# Editing a helical minibinder against an ArsR family regulator

The starting design is a 90-residue minibinder with three helices, and its target is an ArsR family transcriptional regulator from Bacillota. The structures and effects described here all come from computer prediction, and real binding may differ.

Target sequence: MEENFILEKKKFIENYNLARPIMTILGDEVRQEILLTLIETGGTGGIRVGEIQKRSHVSRSAVSHHLKILLNAGIINMRREGTKNYYYIDFDDSTVKPVILFWQQVEPMLKRCIKERESRG

Starting binder: MEKERAYLRLYLKGKAAAPRALQIEDDREAFAFVKRTLDEAVAEIEREGIFTPEEFKFVKAFSRDLLFHFLVELILRRRARERREGGEGQ

Backbone model:
Amino acid sequence: MEENFILEKKKFIENYNLARPIMTILGDEVRQEILLTLIETGGTGGIRVGEIQKRSHVSRSAVSHHLKILLNAGIINMRREGTKNYYYIDFDDSTVKPVILFWQQVEPMLKRCIKERESRG
Amino acid sequence: MEKERAYLRLYLKGKAAAPRALQIEDDREAFAFVKRTLDEAVAEIEREGIFTPEEFKFVKAFSRDLLFHFLVELILRRRARERREGGEGQ
Repeated sequence: MEENFILEKKKFIENYNLARPIMTILGDEVRQEILLTLIETGGTGGIRVGEIQKRSHVSRSAVSHHLKILLNAGIINMRREGTKNYYYIDFDDSTVKPVILFWQQVEPMLKRCIKERESRG
Repeated sequence: MEKERAYLRLYLKGKAAAPRALQIEDDREAFAFVKRTLDEAVAEIEREGIFTPEEFKFVKAFSRDLLFHFLVELILRRRARERREGGEGQ
């Protein structure tokens, strides 16, 4: 009862902590726009910083900064053709799995919190 | 309880919107549909006035994280399409 709820919250927090590094990286509006742009161009073998910048409201250096963050997280990759760098979405399913698992638990946890407060009320 | 129910409403709006958005062929239009749905829900929550401005920052962060969860679904849909086309592209 109350002990079970405490244990459920502890497990939820553990799942959140596993997902947090990726969710932090992916929760940025500029990085979301970059990823959406890369999704739209998925069949082209990648795109350059200049094309990504055209769809964002930030400087070229800011776009490059965000691309490095996504690269280091293993969400995107880069191929080089001469002096040109082309960026594309490329990640192992294990990279996003903690985020998927966390979101599966959000609804039951919120409902449980509401139920517990109604019981105490 | 008002605050937890607001988060649940926001979550459920996204959950309900996602399968409808996945019927939209264009990835940017599908994303825009979910984003608009969530932004409208966030605006409704703001008008209810149950969160302080500081607390409301977390509501907005929750919505952006939830929208990103949908972005992962779009990426997976794109990959599944490319695998079918590549396997059939002969």

The binder's first helix lies along the target's C-terminal helix, from Trp103 to Glu118. Its second helix meets the target around Leu36, Ile39 and Glu40. Its third spans both regions, touching target residues that include Gln32, Phe91 and Trp103.

Every edit is made in the binder, and each candidate is compared with its parent, the best design so far.

## 1. Asp65→Ser

Might the Asp65→Ser candidate be expected to bind the target more poorly?

Result: Yes, poorer binding is expected. Both side chains rest against target Trp103 from the third helix, so the local contacts do not explain the decline. Farther away, binder Glu4 loses its packing with target Arg117. Asp65 stays.

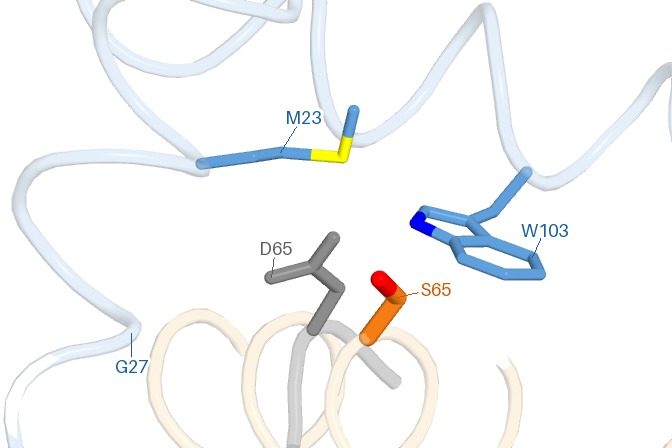
Asp65→Ser near target Met23, Gly27 and Trp103, with the old side chain gray, the new one orange and target residues blue. The close-ups each come from a single predicted structure, whose polar contacts are dashed; the text counts only contacts that most of the models share.

## 2. Arg5→Tyr

Is binding predicted to be tighter or looser after Arg5→Tyr?

Result: Looser. In the first helix, Arg5 lies against target Ile114 and forms a salt bridge with target Glu118. Tyrosine only grazes Ile114 and has no charge to offer the glutamate, which probably accounts for the setback. The parent stands.

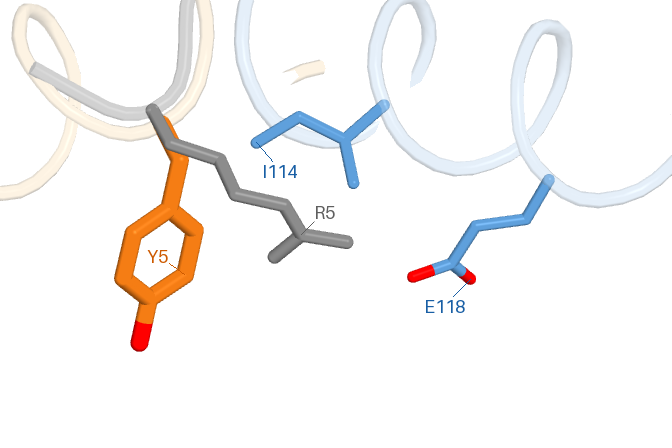
Arg5→Tyr beside target Ile114 and Glu118.

## 3. Arg28→Glu

Is the Arg28→Glu candidate predicted to bind the target worse?

Result: Yes, much worse. From the second helix, Arg28 forms salt bridges with target Glu33 and Glu40, despite the positive target Arg55 nearby. Glutamate pairs with Arg55 and makes a backbone hydrogen bond to Glu40, but gives up both original bridges. The two acids seem to matter more than the one base, and Arg28 is retained.

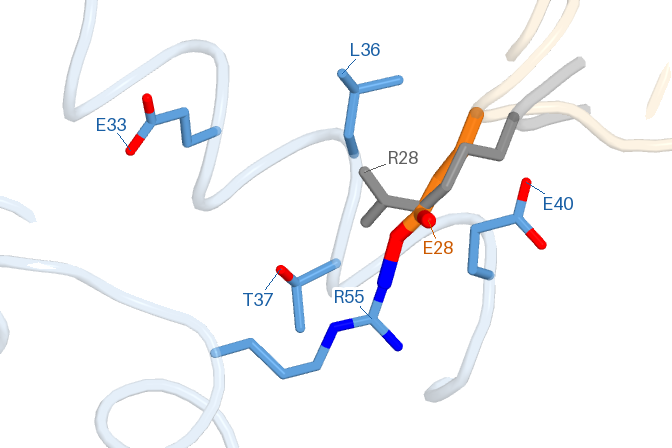
Arg28→Glu among target Glu33, Leu36, Thr37, Glu40 and Arg55.

## 4. His69→Met

Might His69→Met be expected to weaken binding?

Result: Yes, weaker binding is expected. His69, in the third helix, touches target Ile100 and Trp103. Methionine keeps both and adds target Val99, so the contacts give no clear reason for the outcome. Touching more hydrophobic residues does not guarantee a better design, and the edit is dropped.

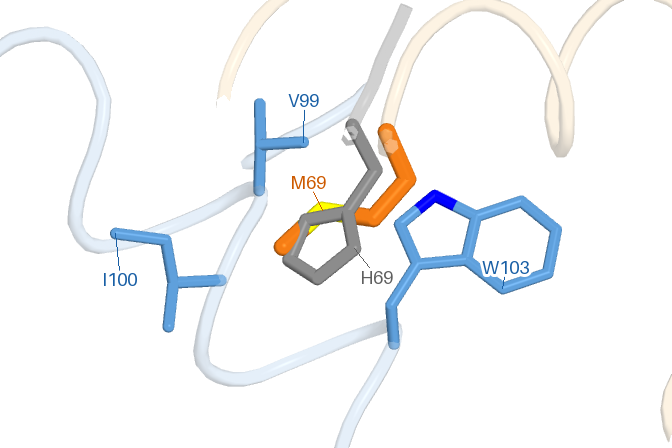
His69→Met next to target Val99, Ile100 and Trp103.

## 5. Arg28→Leu

Should we expect tighter or looser binding after Arg28→Leu?

Result: Looser. Leucine settles against target Leu36 and Glu40, but cannot replace arginine's salt bridges to target Glu33 and Glu40. The decline is smaller than with glutamate, suggesting that removing the positive charge hurts and reversing it hurts more. The parent is unchanged.

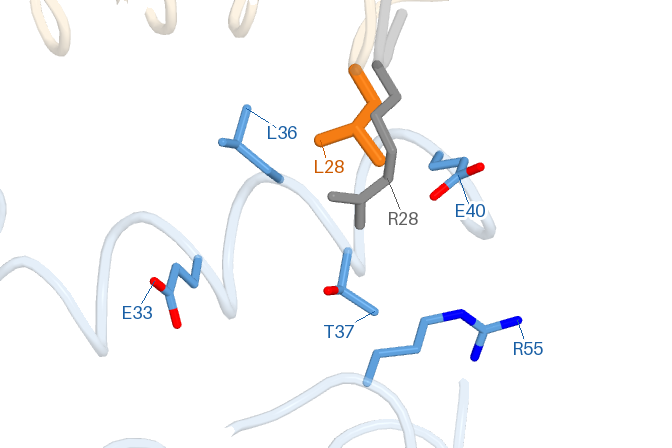
Arg28→Leu with target Glu33, Leu36, Thr37, Glu40 and Arg55.

## 6. Arg5→Leu + Arg64→Asn + Leu76→Asn

Is this triple edit going to worsen predicted binding?

Result: Yes, it is worse. Leu5 still meets target Ile114 but lacks the salt bridge to target Glu118. In the third helix, Asn64 skims target Gly27 and Gln32, where arginine had no lasting contact, while Asn76 loses leucine's faint touch on target Asp93. The missing bridge echoes the tyrosine candidate, though the three effects cannot be separated. None of the edits is kept.

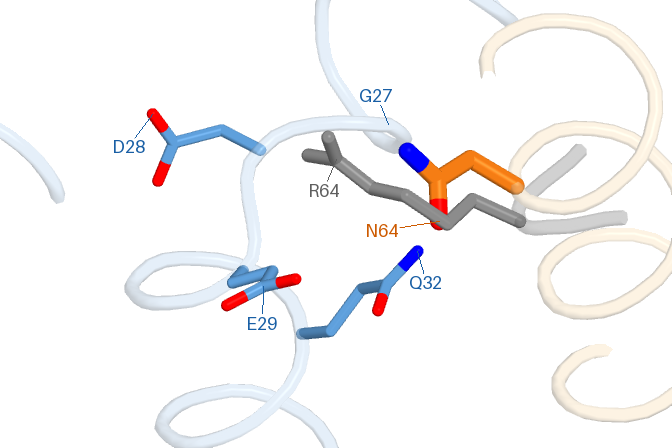
Arg64→Asn near target Gly27, Asp28, Glu29 and Gln32.

## 7. Phe68→Tyr + Arg78→Met

Might the Phe68→Tyr + Arg78→Met candidate be expected to bind more poorly?

Result: No; it should bind better. Both positions are in the third helix. Tyr68 keeps phenylalanine's contacts with target Leu26 and Gln32, adds Gly27, and hydrogen-bonds to Gln32. Arg78 only brushed target Ile39, whereas methionine's flexible, nonpolar chain nestles against Ile39, Gly42 and Ile89. Either edit or both could be responsible, and this candidate becomes the parent.

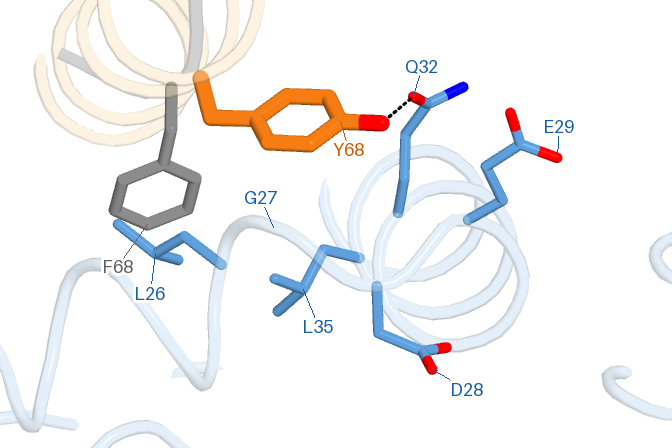
Phe68→Tyr beside target Leu26, Gly27, Gln32 and Leu35.

## 8. Met78→Gln + Glu82→Tyr

Tighter or looser predicted binding after Met78→Gln + Glu82→Tyr?

Result: Neither, really. Glutamine, similar in length to methionine, reaches the same target residues: Ile39, Gly42 and Ile89. Farther along the third helix, Glu82 touches target Gly42 and Gly43 and hydrogen-bonds to the Gly43 backbone; tyrosine trades these for target Tyr88 and Asp90. Binder Tyr68 also loses its hydrogen bond, while binder Asp65 gains target Met23. Gains and losses may cancel, and the parent stays.

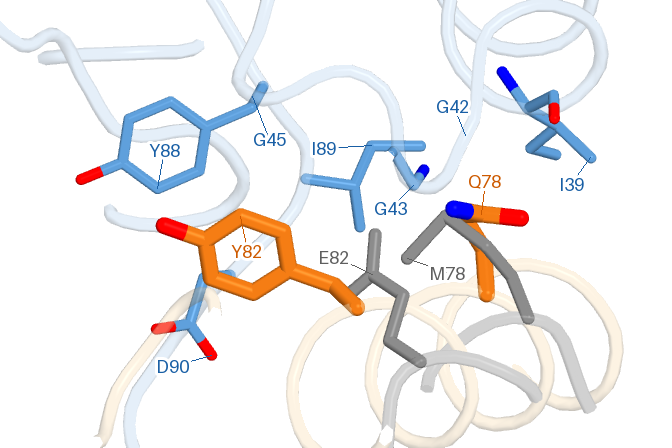
Met78→Gln + Glu82→Tyr near target Ile39, Gly42, Gly43, Tyr88, Ile89 and Asp90.

## 9. Leu74→Ile

Is the Leu74→Ile candidate predicted to bind worse?

Result: Yes, worse. Leu74 makes glancing contact with target Leu36 and Ile39, and isoleucine holds neither. Isoleucine branches closer to the backbone, which may shorten its reach or suit the third helix less well. Leucine remains.

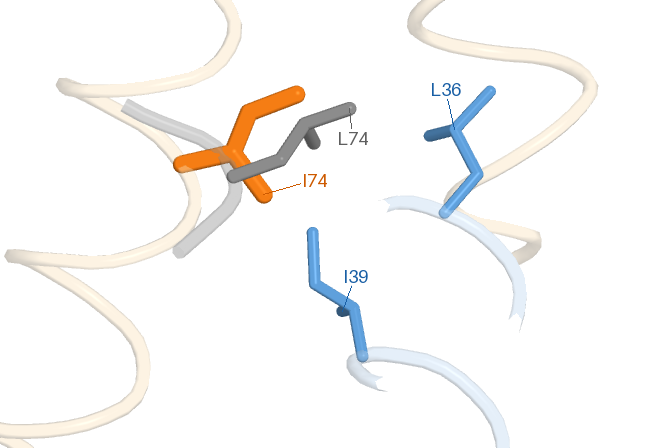
Leu74→Ile opposite target Leu36 and Ile39.

## 10. His69→Arg

Might the His69→Arg candidate be expected to bind more poorly?

Result: No; it should bind better. In the current parent, His69 touches only target Trp103, while arginine reaches target Ile100 too. Methionine also reached both and fared worse, so reach alone is an unlikely explanation. Arginine's positive tip may interact favorably with the tryptophan ring, though the contacts do not establish that. Arg69 is carried forward.

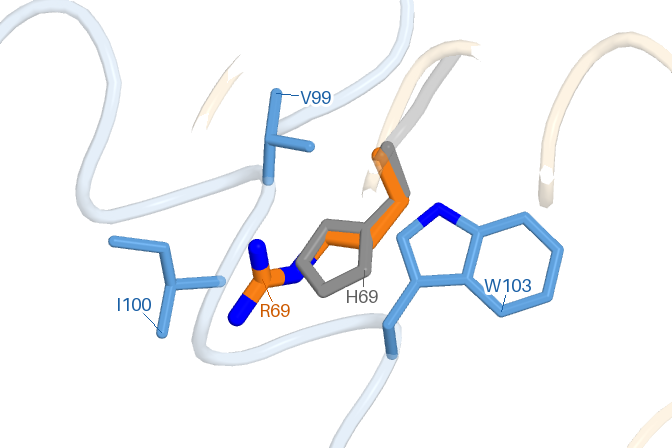
His69→Arg alongside target Val99, Ile100 and Trp103.

## 11. Met1→Ala + Glu4→Gln + Leu76→Phe

Is tighter or looser binding expected after these three edits?

Result: Tighter. At the binder's N-terminus, Ala1 keeps methionine's contact with target Glu118 but loses Arg117. Gln4 still lies against target Ile114 and Arg117, without glutamate's salt bridge to the latter. Phe76 rests on target Phe91 and Ile100, which leucine scarcely reached. A larger ring filling this hydrophobic spot is a plausible source of the gain, but it is not tested alone. All three edits enter the parent.

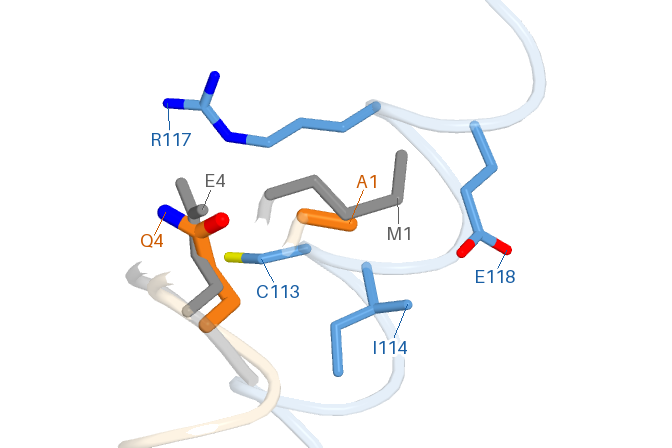
Met1→Ala + Glu4→Gln near target Cys113, Ile114, Arg117 and Glu118.

## 12. Leu8→Phe + Leu12→Ile + Arg64→Leu

Is this candidate going to bind worse in the prediction?

Result: Yes, worse. In the first helix, Leu8 sits against target Leu110, Lys111 and Ile114; phenylalanine swaps Ile114 for Glu107. Ile12 loses leucine's light contact with target Glu107. Leu64 meets target Glu29 and makes a backbone hydrogen bond to target Gln32, where arginine only skimmed Gly27. Binder Ala1, Gln4 and Tyr7 all lose contacts, hinting that the bulky ring displaces the first helix, although no single edit can be blamed. The parent stands.

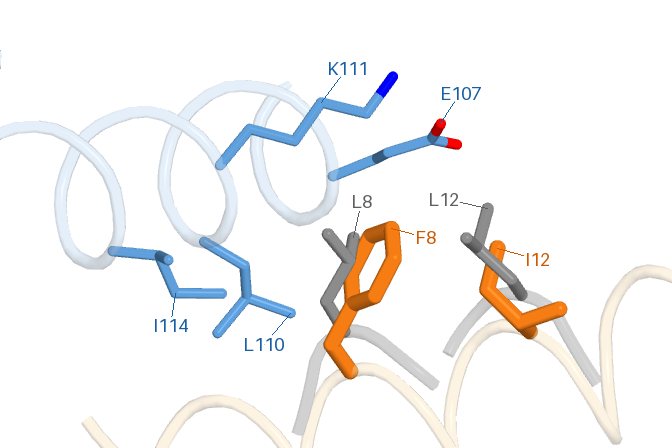
Leu8→Phe + Leu12→Ile facing target Glu107, Leu110, Lys111 and Ile114.

## 13. Arg79→Tyr

Might Arg79→Tyr be expected to give poorer binding?

Result: Yes, poorer binding is expected. Tyrosine exchanges the third helix's salt bridge with target Asp93 for a hydrogen bond to the backbone of target Phe91. Binder Phe76 also loses its contact with Phe91. The new bond apparently cannot make up for these losses, so Arg79 stays.

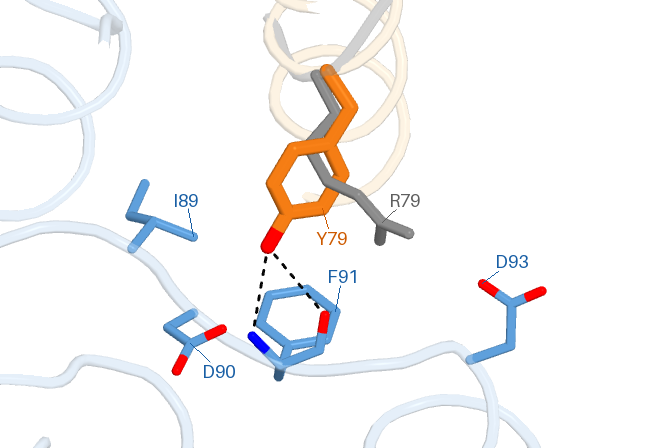
Arg79→Tyr near target Ile89, Asp90, Phe91 and Asp93.

## 14. Arg28→Glu

In the current parent, is binding predicted to be tighter or looser after Arg28→Glu?

Result: Much looser. Arg28 here hydrogen-bonds to target Thr37 as well as bridging to target Glu33 and Glu40. Glutamate loses these bonds and puts its negative charge beside that of Glu40, this time without pairing with target Arg55. A large decline in two different parents suggests that this patch favors a positive partner. Arg28 is kept.

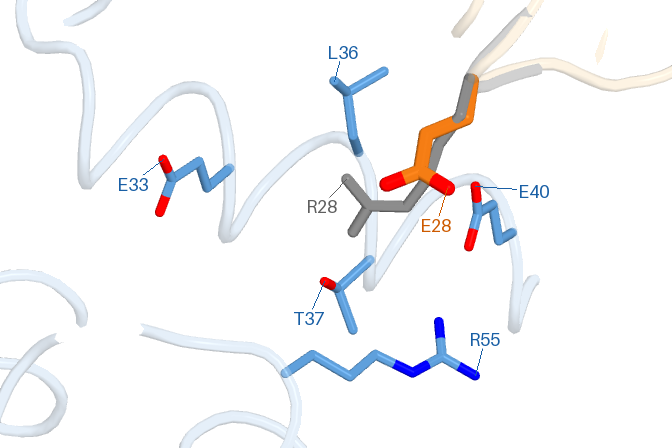
Arg28→Glu amid target Glu33, Leu36, Thr37, Glu40 and Arg55.

## 15. Tyr11→Phe + Met78→Asn

Is the Tyr11→Phe + Met78→Asn candidate predicted to bind worse?

Result: Yes, worse. In the first helix, Phe11 preserves tyrosine's contacts with target Trp103, Val106 and Glu107. Asn78 stays against target Ile39 and hydrogen-bonds to its backbone, but no longer reaches Gly42 or Ile89 as methionine and glutamine did. The shorter side chain is the likelier cause, though losing tyrosine's hydroxyl could contribute. Neither edit is adopted.

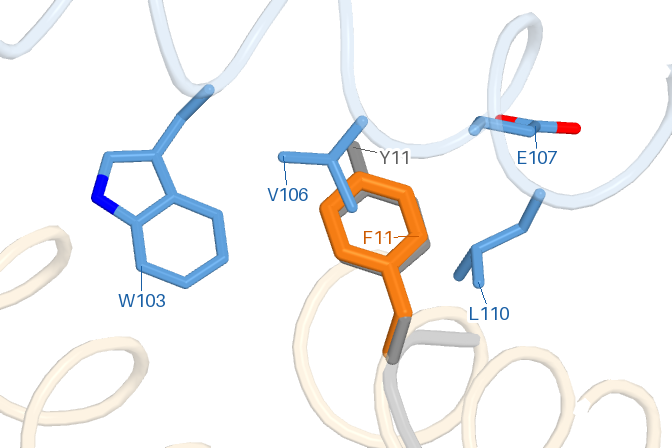
Tyr11→Phe against target Trp103, Val106, Glu107 and Leu110.

## 16. Leu8→Ala + Leu66→Ile + Phe76→Leu

Might this triple edit be expected to weaken binding?

Result: Yes, far weaker binding is expected. Ala8 only grazes target Leu110 and Ile114 and loses Lys111. Ile66, in the third helix, touches target Trp103 just as leucine did. Leu76 loses target Phe91 and scarcely meets Ile100. Thinning two hydrophobic contacts at once probably explains the large drop, but each edit's share is unknown. The parent is retained.

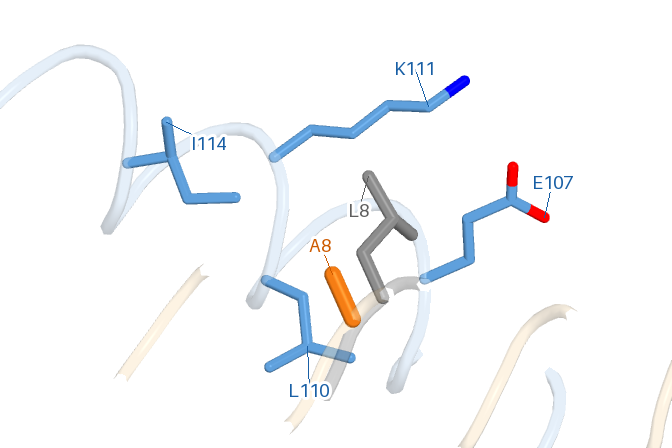
Leu8→Ala opposite target Glu107, Leu110, Lys111 and Ile114.

## 17. Arg5→Lys

Tighter or looser predicted binding after Arg5→Lys?

Result: Neither, really. Like arginine, lysine lays its chain against target Ile114 and forms a salt bridge with target Glu118. Together with the uncharged replacements, this suggests that a long, positive side chain is what matters here. With no clear gain, Arg5 stays.

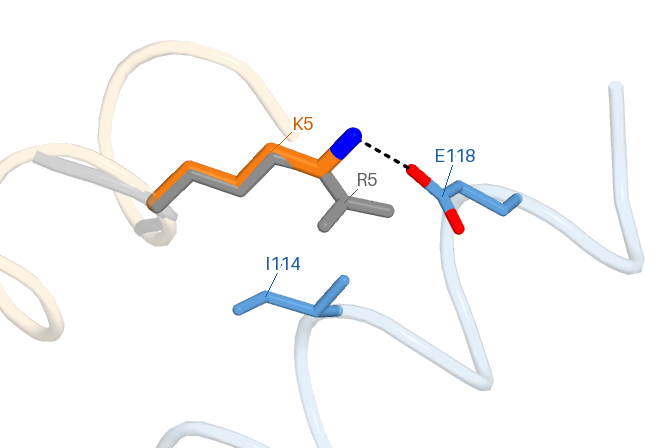
Arg5→Lys beside target Ile114 and Glu118.

## The final design

The best design is candidate 11, which carries Met1→Ala + Glu4→Gln + Phe68→Tyr + His69→Arg + Leu76→Phe + Arg78→Met. It is predicted to bind far better than the starting design, and its interface is modelled with confidence.

Final binder: AEKQRAYLRLYLKGKAAAPRALQIEDDREAFAFVKRTLDEAVAEIEREGIFTPEEFKFVKAFSRDLLYRFLVELIFRMRARERREGGEGQ

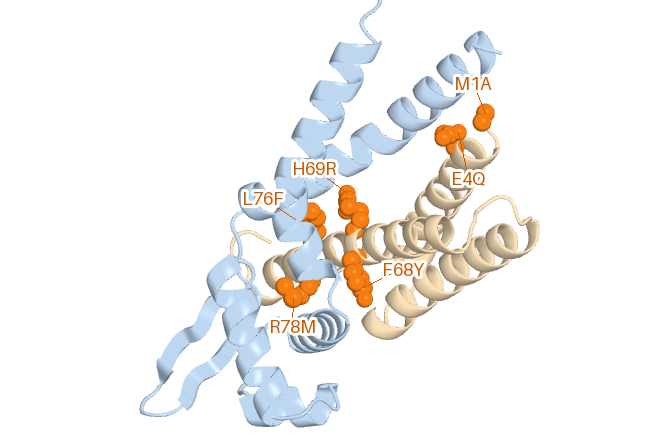
The whole final complex, with the target pale blue, the binder pale orange and side chains that differ from the start shown as orange spheres.

## What this target wants from a binder

The predictions favor positive side chains opposite the target's acids. The clearest case is binder Arg28, between target Glu33 and Glu40. Binder Arg79 pairs with target Asp93, and either arginine or lysine at binder position 5 serves target Glu118.

They also favor well-fitted packing between these charges. Binder Leu8 and Tyr11 cover the target's C-terminal helix, while binder Arg69 and Asp65 lie against target Trp103, although why those two beat their alternatives is uncertain. Binder Leu74 is preferred to isoleucine near target Leu36 and Ile39. Evidence from combined edits supports tyrosine at binder position 68 by target Gln32, phenylalanine at 76 against target Phe91 and Ile100, and a side chain at 78 long enough to reach target Ile89.

Above all, the predictions argue against a negative charge at binder position 28. They also disfavor uncharged replacements at 5, 28 and 79 and, more tentatively, enlarging or shrinking Leu8 or shortening the side chains at 76 and 78.